# Refining a minibinder against a PilZ domain-containing protein

The target is a PilZ domain-containing protein from Pseudomonadota. The site lies mostly on its beta strands and extends into neighboring loops.

Target sequence: MKDTHRIEPREQVTLSLQLIGGGSGVIRDISASGLYFETDSEQQVGSLIDFEIELDTPGGPMKFKAQGQIVRIEPQGGRAGVGVKLLASRLVPVE

Starting binder, 66 residues: QNFFIFEFIFKSPDETKLLKKLLKFFERYRRFRKRGKYSEEEERKYYREWMELLREIYELAQKEKQ

The predicted pose of the binder on its target:
Amino acid sequence: MKDTHRIEPREQVTLSLQLIGGGSGVIRDISASGLYFETDSEQQVGSLIDFEIELDTPGGPMKFKAQGQIVRIEPQGGRAGVGVKLLASRLVPVE
Amino acid sequence: QNFFIFEFIFKSPDETKLLKKLLKFFERYRRFRKRGKYSEEEERKYYREWMELLREIYELAQKEKQ
Repeated sequence: MKDTHRIEPREQVTLSLQLIGGGSGVIRDISASGLYFETDSEQQVGSLIDFEIELDTPGGPMKFKAQGQIVRIEPQGGRAGVGVKLLASRLVPVE
Repeated sequence: QNFFIFEFIFKSPDETKLLKKLLKFFERYRRFRKRGKYSEEEERKYYREWMELLREIYELAQKEKQ
């Protein structure tokens, strides 16, 4: 039996996002097609979502506030993998 | 007013490219901080990269104001 503690961390993004209106997700990938995150809540293709990401930066804490349109949903073992096309965003300091 | 307020409306491919670069930087920096052990040299490297990103954002914002 092979040692399962050797399962590589997928170099996973650990950034969490907070959905406006409730719920949260974990960002998995940032690519040319947009943002991909996983969430426990069910989502719908075509829906607009608003979310925030709190970020630690070398210049201090910041918030990335964004709106996007869901363009893809993939089942991920009881969670939803959600692809989002970003429509608008703001990057602001936390105060 | 906060001088770090930047808006992205995705009017151009340059905005999208820069935003993706920015989000990938946040991913790397968060993982770097999660390590818990890092040198002053490593911190300085990330600070320089952050300042370069801010300058790119500033330059893009000036270019987009026509």

All structures and outcomes here come from computation, not measurement. Each step makes substitutions in the parent sequence, meaning the best binder so far, and is compared with it.

## Step 1: K20->R

Binder K20, in the first helix, rests against target I30. Is the binder predicted to become less sticky with K20->R?

Result: No, about equally sticky, so the parent sequence stays. Arginine keeps the contact and adds a hydrogen bond to the backbone of target I30, with no evident benefit.

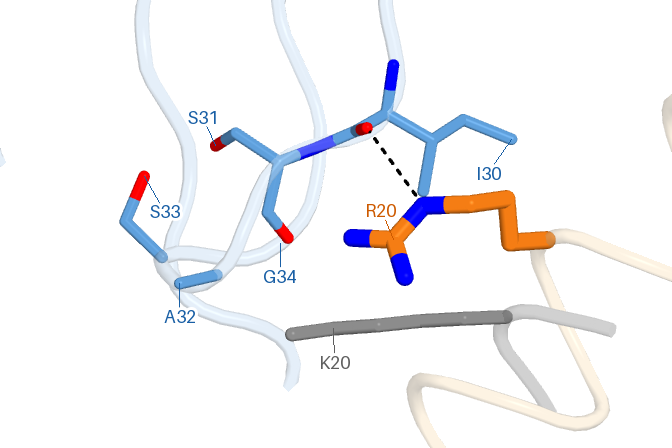
K20->R, with the old side chain gray, the new one orange and target I30 to G34 blue. Each close-up shows one of several predicted models, with close polar atoms joined by dashes; a bond that most other predictions lack is treated as absent in the text.

## Step 2: F10->D and F25->Q

Binder F10, in a loop, lies against target L86, L87 and A88, while first-helix F25 meets target P58. Are F10->D and F25->Q likely to strengthen binding?

Result: No, they are predicted to weaken it greatly, and no reliable bound structure emerges. Polar groups probably suit these nonpolar contacts poorly, though either substitution could be responsible.

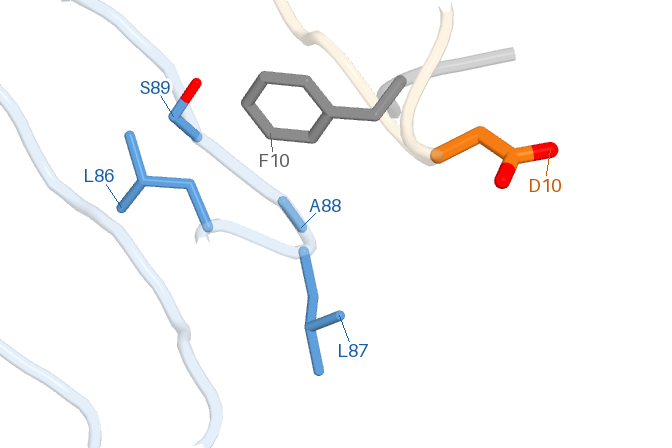
F10->D beside target L86, L87, A88 and S89.

## Step 3: K20->R and R31->K

In the binder's first helix, K20 touches target I30 and R31 forms a salt bridge with target E11. Do K20->R and R31->K help or harm predicted binding?

Result: Neither, really. Binder R20 touches target E11 and I30, K31 has no lasting partner, and binder I5 gains target L91. The salt bridge seems dispensable, unless the new contacts offset its loss.

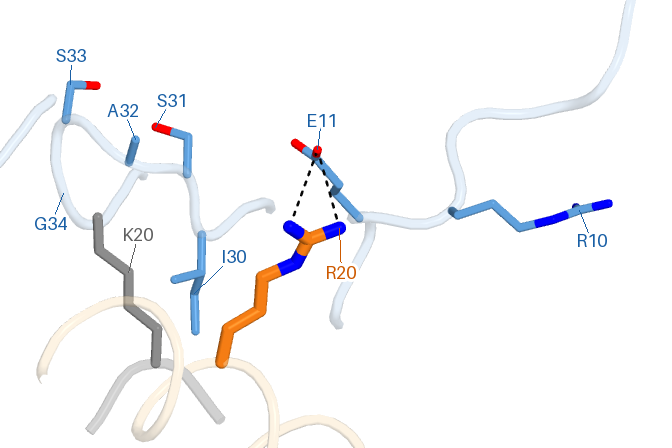
K20->R near target R10, E11 and I30 to G34.

## Step 4: L23->F

Binder L23, in the first helix, leans on target I30. What does L23->F do to predicted affinity?

Result: It raises it, and F23 joins the parent sequence. The ring keeps target I30 and also reaches L15, I53 and F64, probably filling a hydrophobic hollow that leucine leaves partly empty.

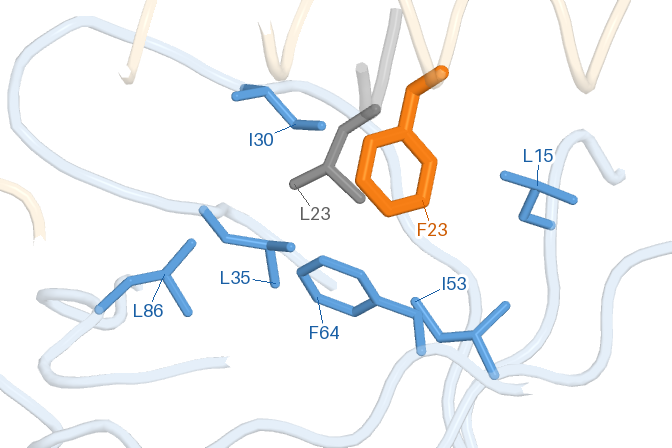
L23->F among target L15, I30, L35, I53, F64 and L86.

## Step 5: K11->I

Binder K11, in a loop, has no consistent contact with the target. Is K11->I predicted to bind better than, worse than or the same as the parent sequence?

Result: About the same, so K11 stays. Isoleucine settles against target L86, L87 and A88 and makes a backbone hydrogen bond with L87. Binder F10 also bonds to that backbone but gives up its packing there, so one hydrophobic residue apparently just replaces another.

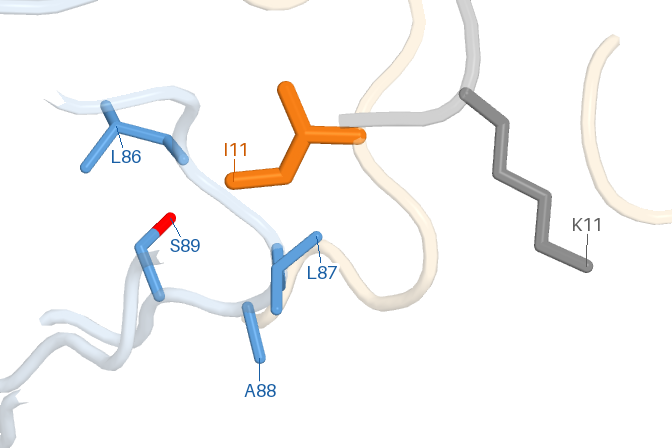
K11->I near target L86 to S89, with the old binder overlaid on the new pose.

## Step 6: Y46->V

Binder Y46, in the second helix, only grazes target P58. Does Y46->V make the modelled binder less sticky?

Result: Yes, less sticky. Valine also grazes target P58, but binder F23 loses target L15 and I53, while binder L19 and L22 gain target A32 and L91, respectively. Tyrosine may help indirectly, by supporting the helix arrangement that seats F23.

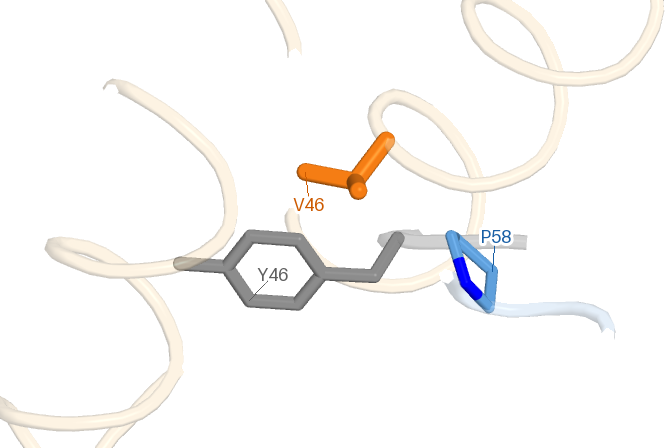
Y46->V beside target P58.

## Step 7: Q1->N and E27->Q

Binder Q1, at the chain's tip, has no regular partner, and first-helix E27 touches target T14. Are Q1->N and E27->Q expected to strengthen binding?

Result: No, they are probably neutral. Binder N1 stays free, and Q27 contacts target V13 and L15 instead. A negative charge at position 27 appears unnecessary.

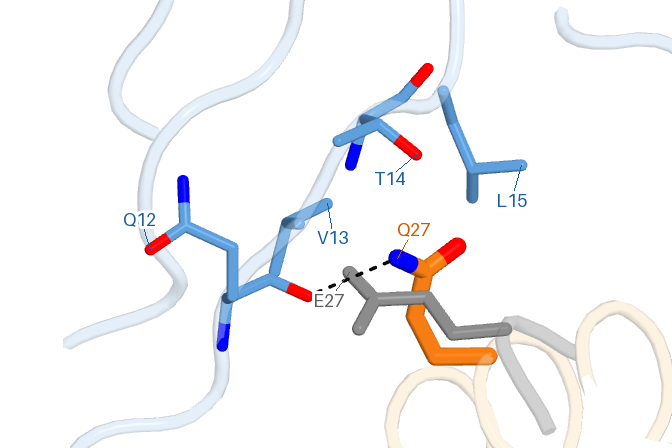
E27->Q alongside target Q12, V13, T14 and L15.

## Step 8: L19->Y

Binder L19, in the first helix, sits against target F64. Does L19->Y help or harm computed binding?

Result: It harms it severely, and the binder can no longer be placed with confidence. With no new contacts to inspect, one plausible explanation is that tyrosine's bulk and hydroxyl do not fit a tight, nonpolar space.

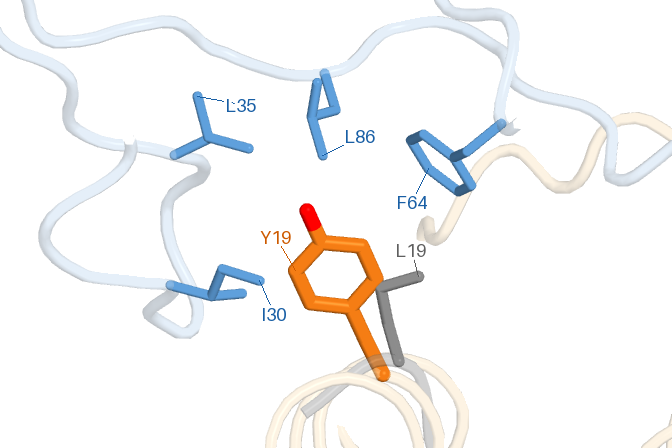
L19->Y overlaid on the earlier design's pose, with target I30, L35, F64 and L86.

## Step 9: T16->L and F26->L

In the binder's first helix, T16 touches target A32, and F26 touches target L55 and T57. What do T16->L and F26->L do to expected affinity?

Result: They raise it, and both enter the parent sequence. Binder L16 spreads across target I30, S31, A32 and G34, while L26 keeps phenylalanine's partners. On the binder's strand, I5 gains target L91 and P93, and F6 gains target L91. The wider reach of L16 is a plausible cause, but neither substitution is tested alone.

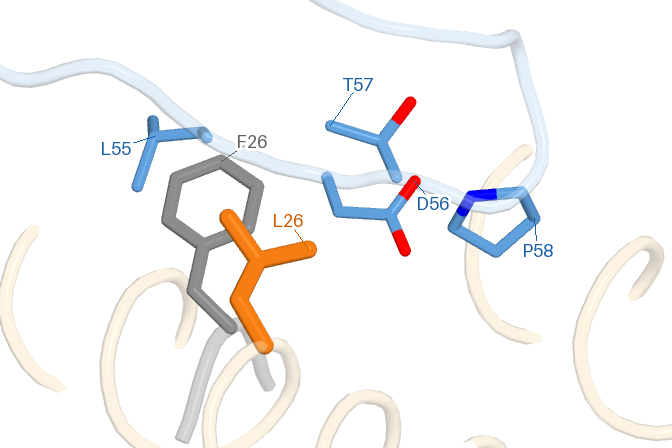
F26->L facing target L55, D56, T57 and P58.

## Step 10: K20->R

Binder K20 now forms a salt bridge with target D29 as well as touching I30. In this setting, is K20->R better, worse or the same for predicted binding?

Result: About the same, so lysine stays. Arginine trades the salt bridge for a hydrogen bond to the backbone of target I30, apparently an even exchange.

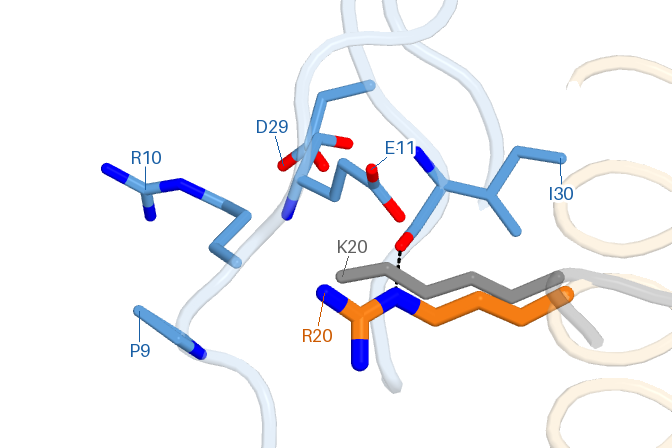
K20->R with target P9, R10, E11, D29 and I30.

## Step 11: F4->L and F6->E

Binder F4, in a loop, touches target R90. Binder F6, on the strand, contacts target F64 and L91 and pairs with the L91 backbone. With F4->L and F6->E, is the binder predicted to be less sticky?

Result: Yes, less sticky. Binder L4 has no stable contact, and E6 only brushes target L91. Binder F10 also exchanges target L87 and A88 for F64. A carboxylate probably suits this hydrophobic patch badly, though losing F4 may matter too.

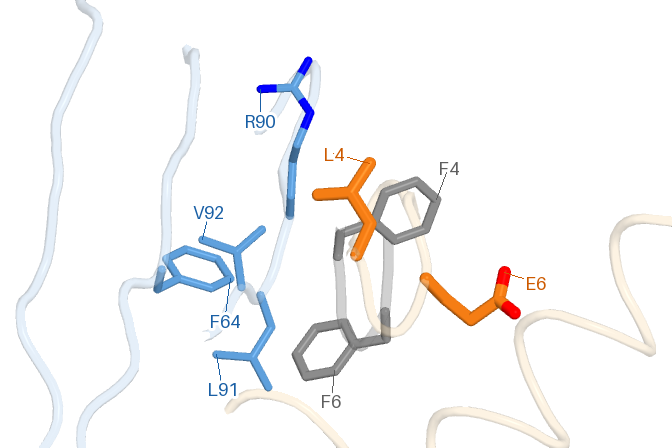
F6->E and F4->L near target F64, R90, L91 and V92.

## Step 12: F6->V and Y29->R

Binder F6 lies against target F64 and L91, and first-helix Y29 covers target D56, T57 and P58. Are F6->V and Y29->R likely to strengthen binding?

Result: No, predicted binding is far weaker. Binder V6 keeps the backbone bond to target L91 but loses the packing. Binder R29 bonds to the backbone of target D56 and touches P58, but leaves T57. Losing two aromatic surfaces probably outweighs the new bond, though their shares are unknown.

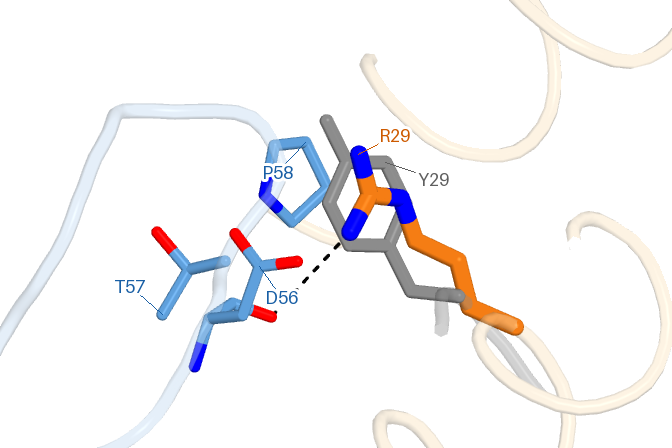
Y29->R beside target D56, T57 and P58.

## Step 13: E7->R and K20->W

Binder E7, on the strand, forms a salt bridge with target R90, as binder K20 does with target D29. Do E7->R and K20->W help or harm modelled binding?

Result: They harm it. Both bridges vanish: binder R7 only skims target S89 and R90, while W20 lies on target V13, D29 and I30. Repulsion between the arginines is a reasonable suspect, since step 10 loses the D29 bridge harmlessly, but tryptophan may contribute.

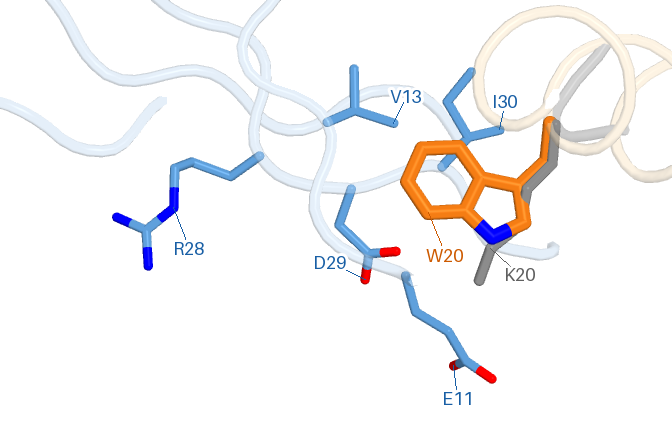
K20->W among target E11, V13, R28, D29 and I30.

## Step 14: Y29->D

The ring of binder Y29 spans target D56, T57 and P58. What does Y29->D do to predicted affinity?

Result: It lowers it. Aspartate retains only target P58, and losses elsewhere include the salt bridge from binder R33 to target D56. The short acidic side chain probably covers too little surface and may repel D56.

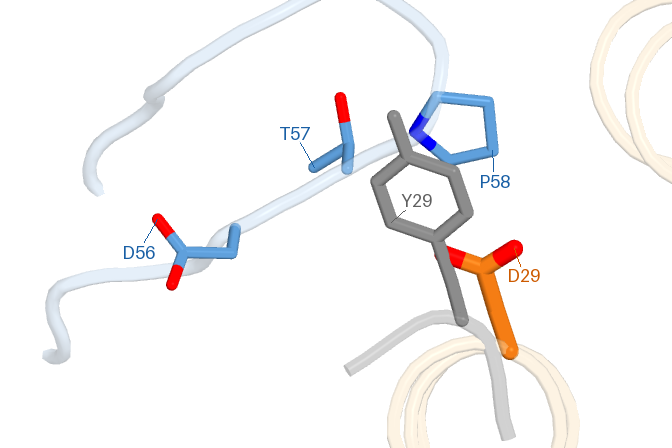
Y29->D facing target D56, T57 and P58.

## Step 15: L16->F and R33->K

In the binder's first helix, L16 contacts target I30, S31, A32 and G34, and R33 forms a salt bridge with target D56. With L16->F and R33->K, is predicted binding better, worse or the same?

Result: Worse. Binder F16 shifts to target A32, S33, G34 and L86, K33 loses the bridge, and binder I5 loses its backbone bond to target L91. The larger ring may nudge the binder out of position, but this pair cannot establish that.

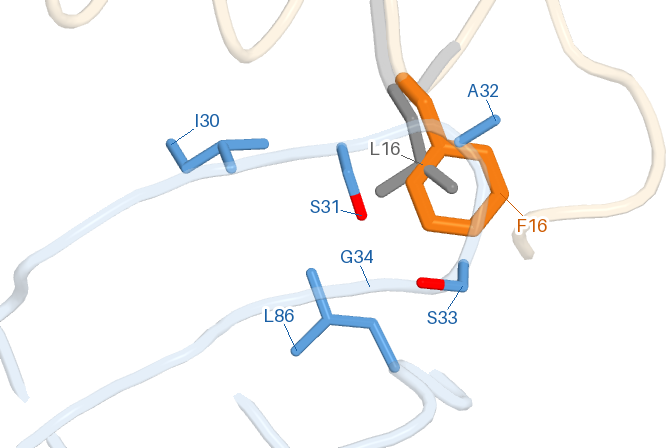
L16->F with target I30 to G34 and L86.

## Step 16: F4->G

Binder F4, just before the strand, rests on target R90. Is F4->G expected to make the binder less sticky?

Result: Yes, less sticky. Glycine scarcely reaches target L91 and P93. Neighboring binder I5 gains target V92 but loses M62 and L91, including the backbone bond. Removing the ring and adding flexibility probably loosens this end of the strand.

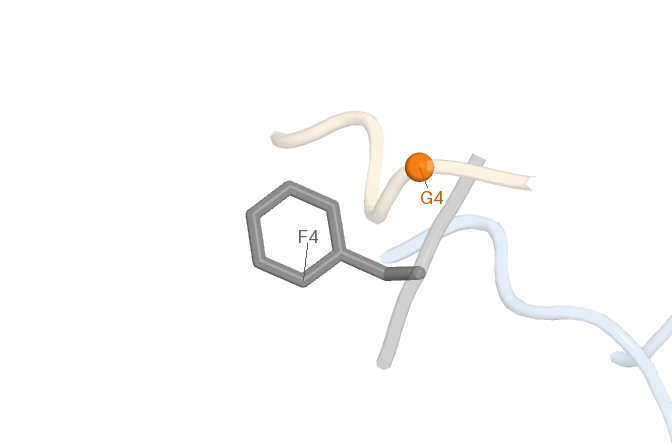
F4->G, with the old binder overlaid on the new pose and no target residue near enough to draw.

## Step 17: L16->F and E27->Y

Binder L16 sits on target I30, S31, A32 and G34. Binder E27 touches target L15 and hydrogen-bonds to the T14 backbone. Are L16->F and E27->Y likely to strengthen binding?

Result: No, they are predicted to weaken it. Binder F16 contacts only target A32 and S33, and Y27 touches target V13 and L15 without the hydrogen bond. As in step 15, binder I5 loses its backbone bond, which points toward the shared L16->F without proving it responsible.

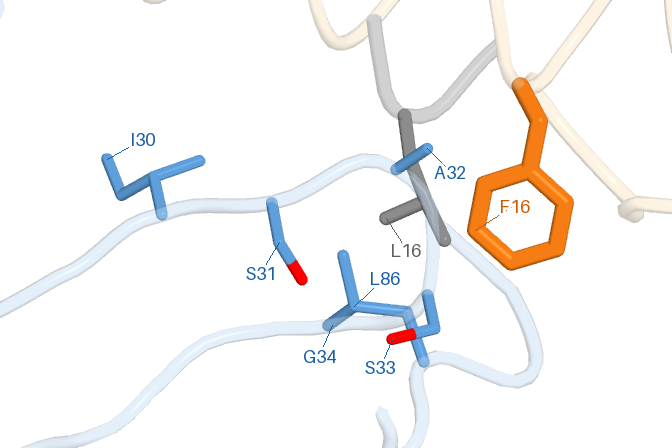
L16->F beside target I30 to G34 and L86.

## Step 18: R33->K

Binder R33 pairs its positive charge with target D56. Does R33->K alone help or harm predicted binding?

Result: Neither, really, so R33 stays. Lysine makes no persistent contact, suggesting that this bridge adds little. That makes L16->F the likelier cause in step 15, and the lost bridge an unlikely explanation for step 14.

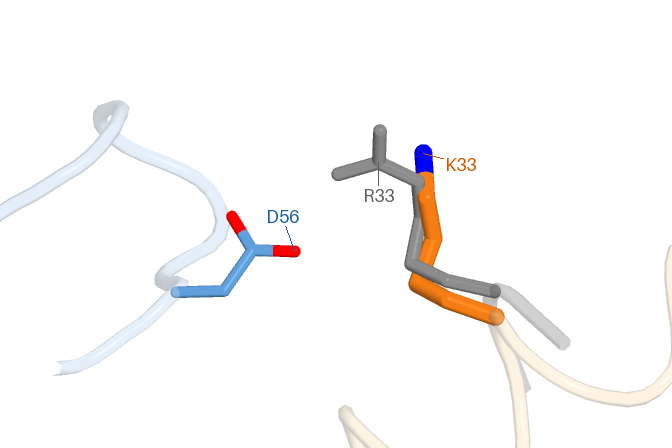
R33->K near target D56.

## The resulting design

The best design carries L23->F, T16->L and F26->L. It is predicted to bind far better than the starting binder, and its interface is modelled with confidence.

Best sequence: QNFFIFEFIFKSPDELKLLKKLFKFLERYRRFRKRGKYSEEEERKYYREWMELLREIYELAQKEKQ

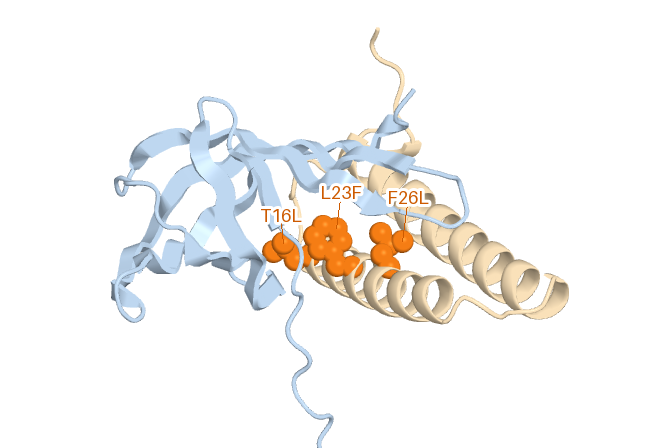
The whole complex, with the target pale blue, the binder pale orange and the side chains from T16->L, L23->F and F26->L as orange spheres.

## What this target wants from a binder

The predictions favor hydrophobic side chains of well-matched size along the binder's first helix. Phenylalanine at 23, reaching target L15, I30, I53 and F64, is the one gain traced to a single substitution. Leucines at 16 and 26 help as a pair. Extra bulk is not always welcome: tyrosine at 19 fares far worse than leucine, and both variants with phenylalanine at 16 lose ground.

They also favor a binder strand paired with the backbone of target S89 and L91, with phenylalanines at binder positions 4, 6 and 10 and glutamate at 7 facing target R90. Of these, only F4 is tested alone. Around target P58, the preferred design keeps the binder's aromatic Y29 and Y46, along with F25 and the untested Y47 and W50.

Swaps between lysine and arginine at binder positions 20, 31 and 33 change little, even when a salt bridge disappears. The changes to avoid, on these predictions, are crowding positions 16 and 19 and replacing the interface's aromatic rings with small or charged side chains.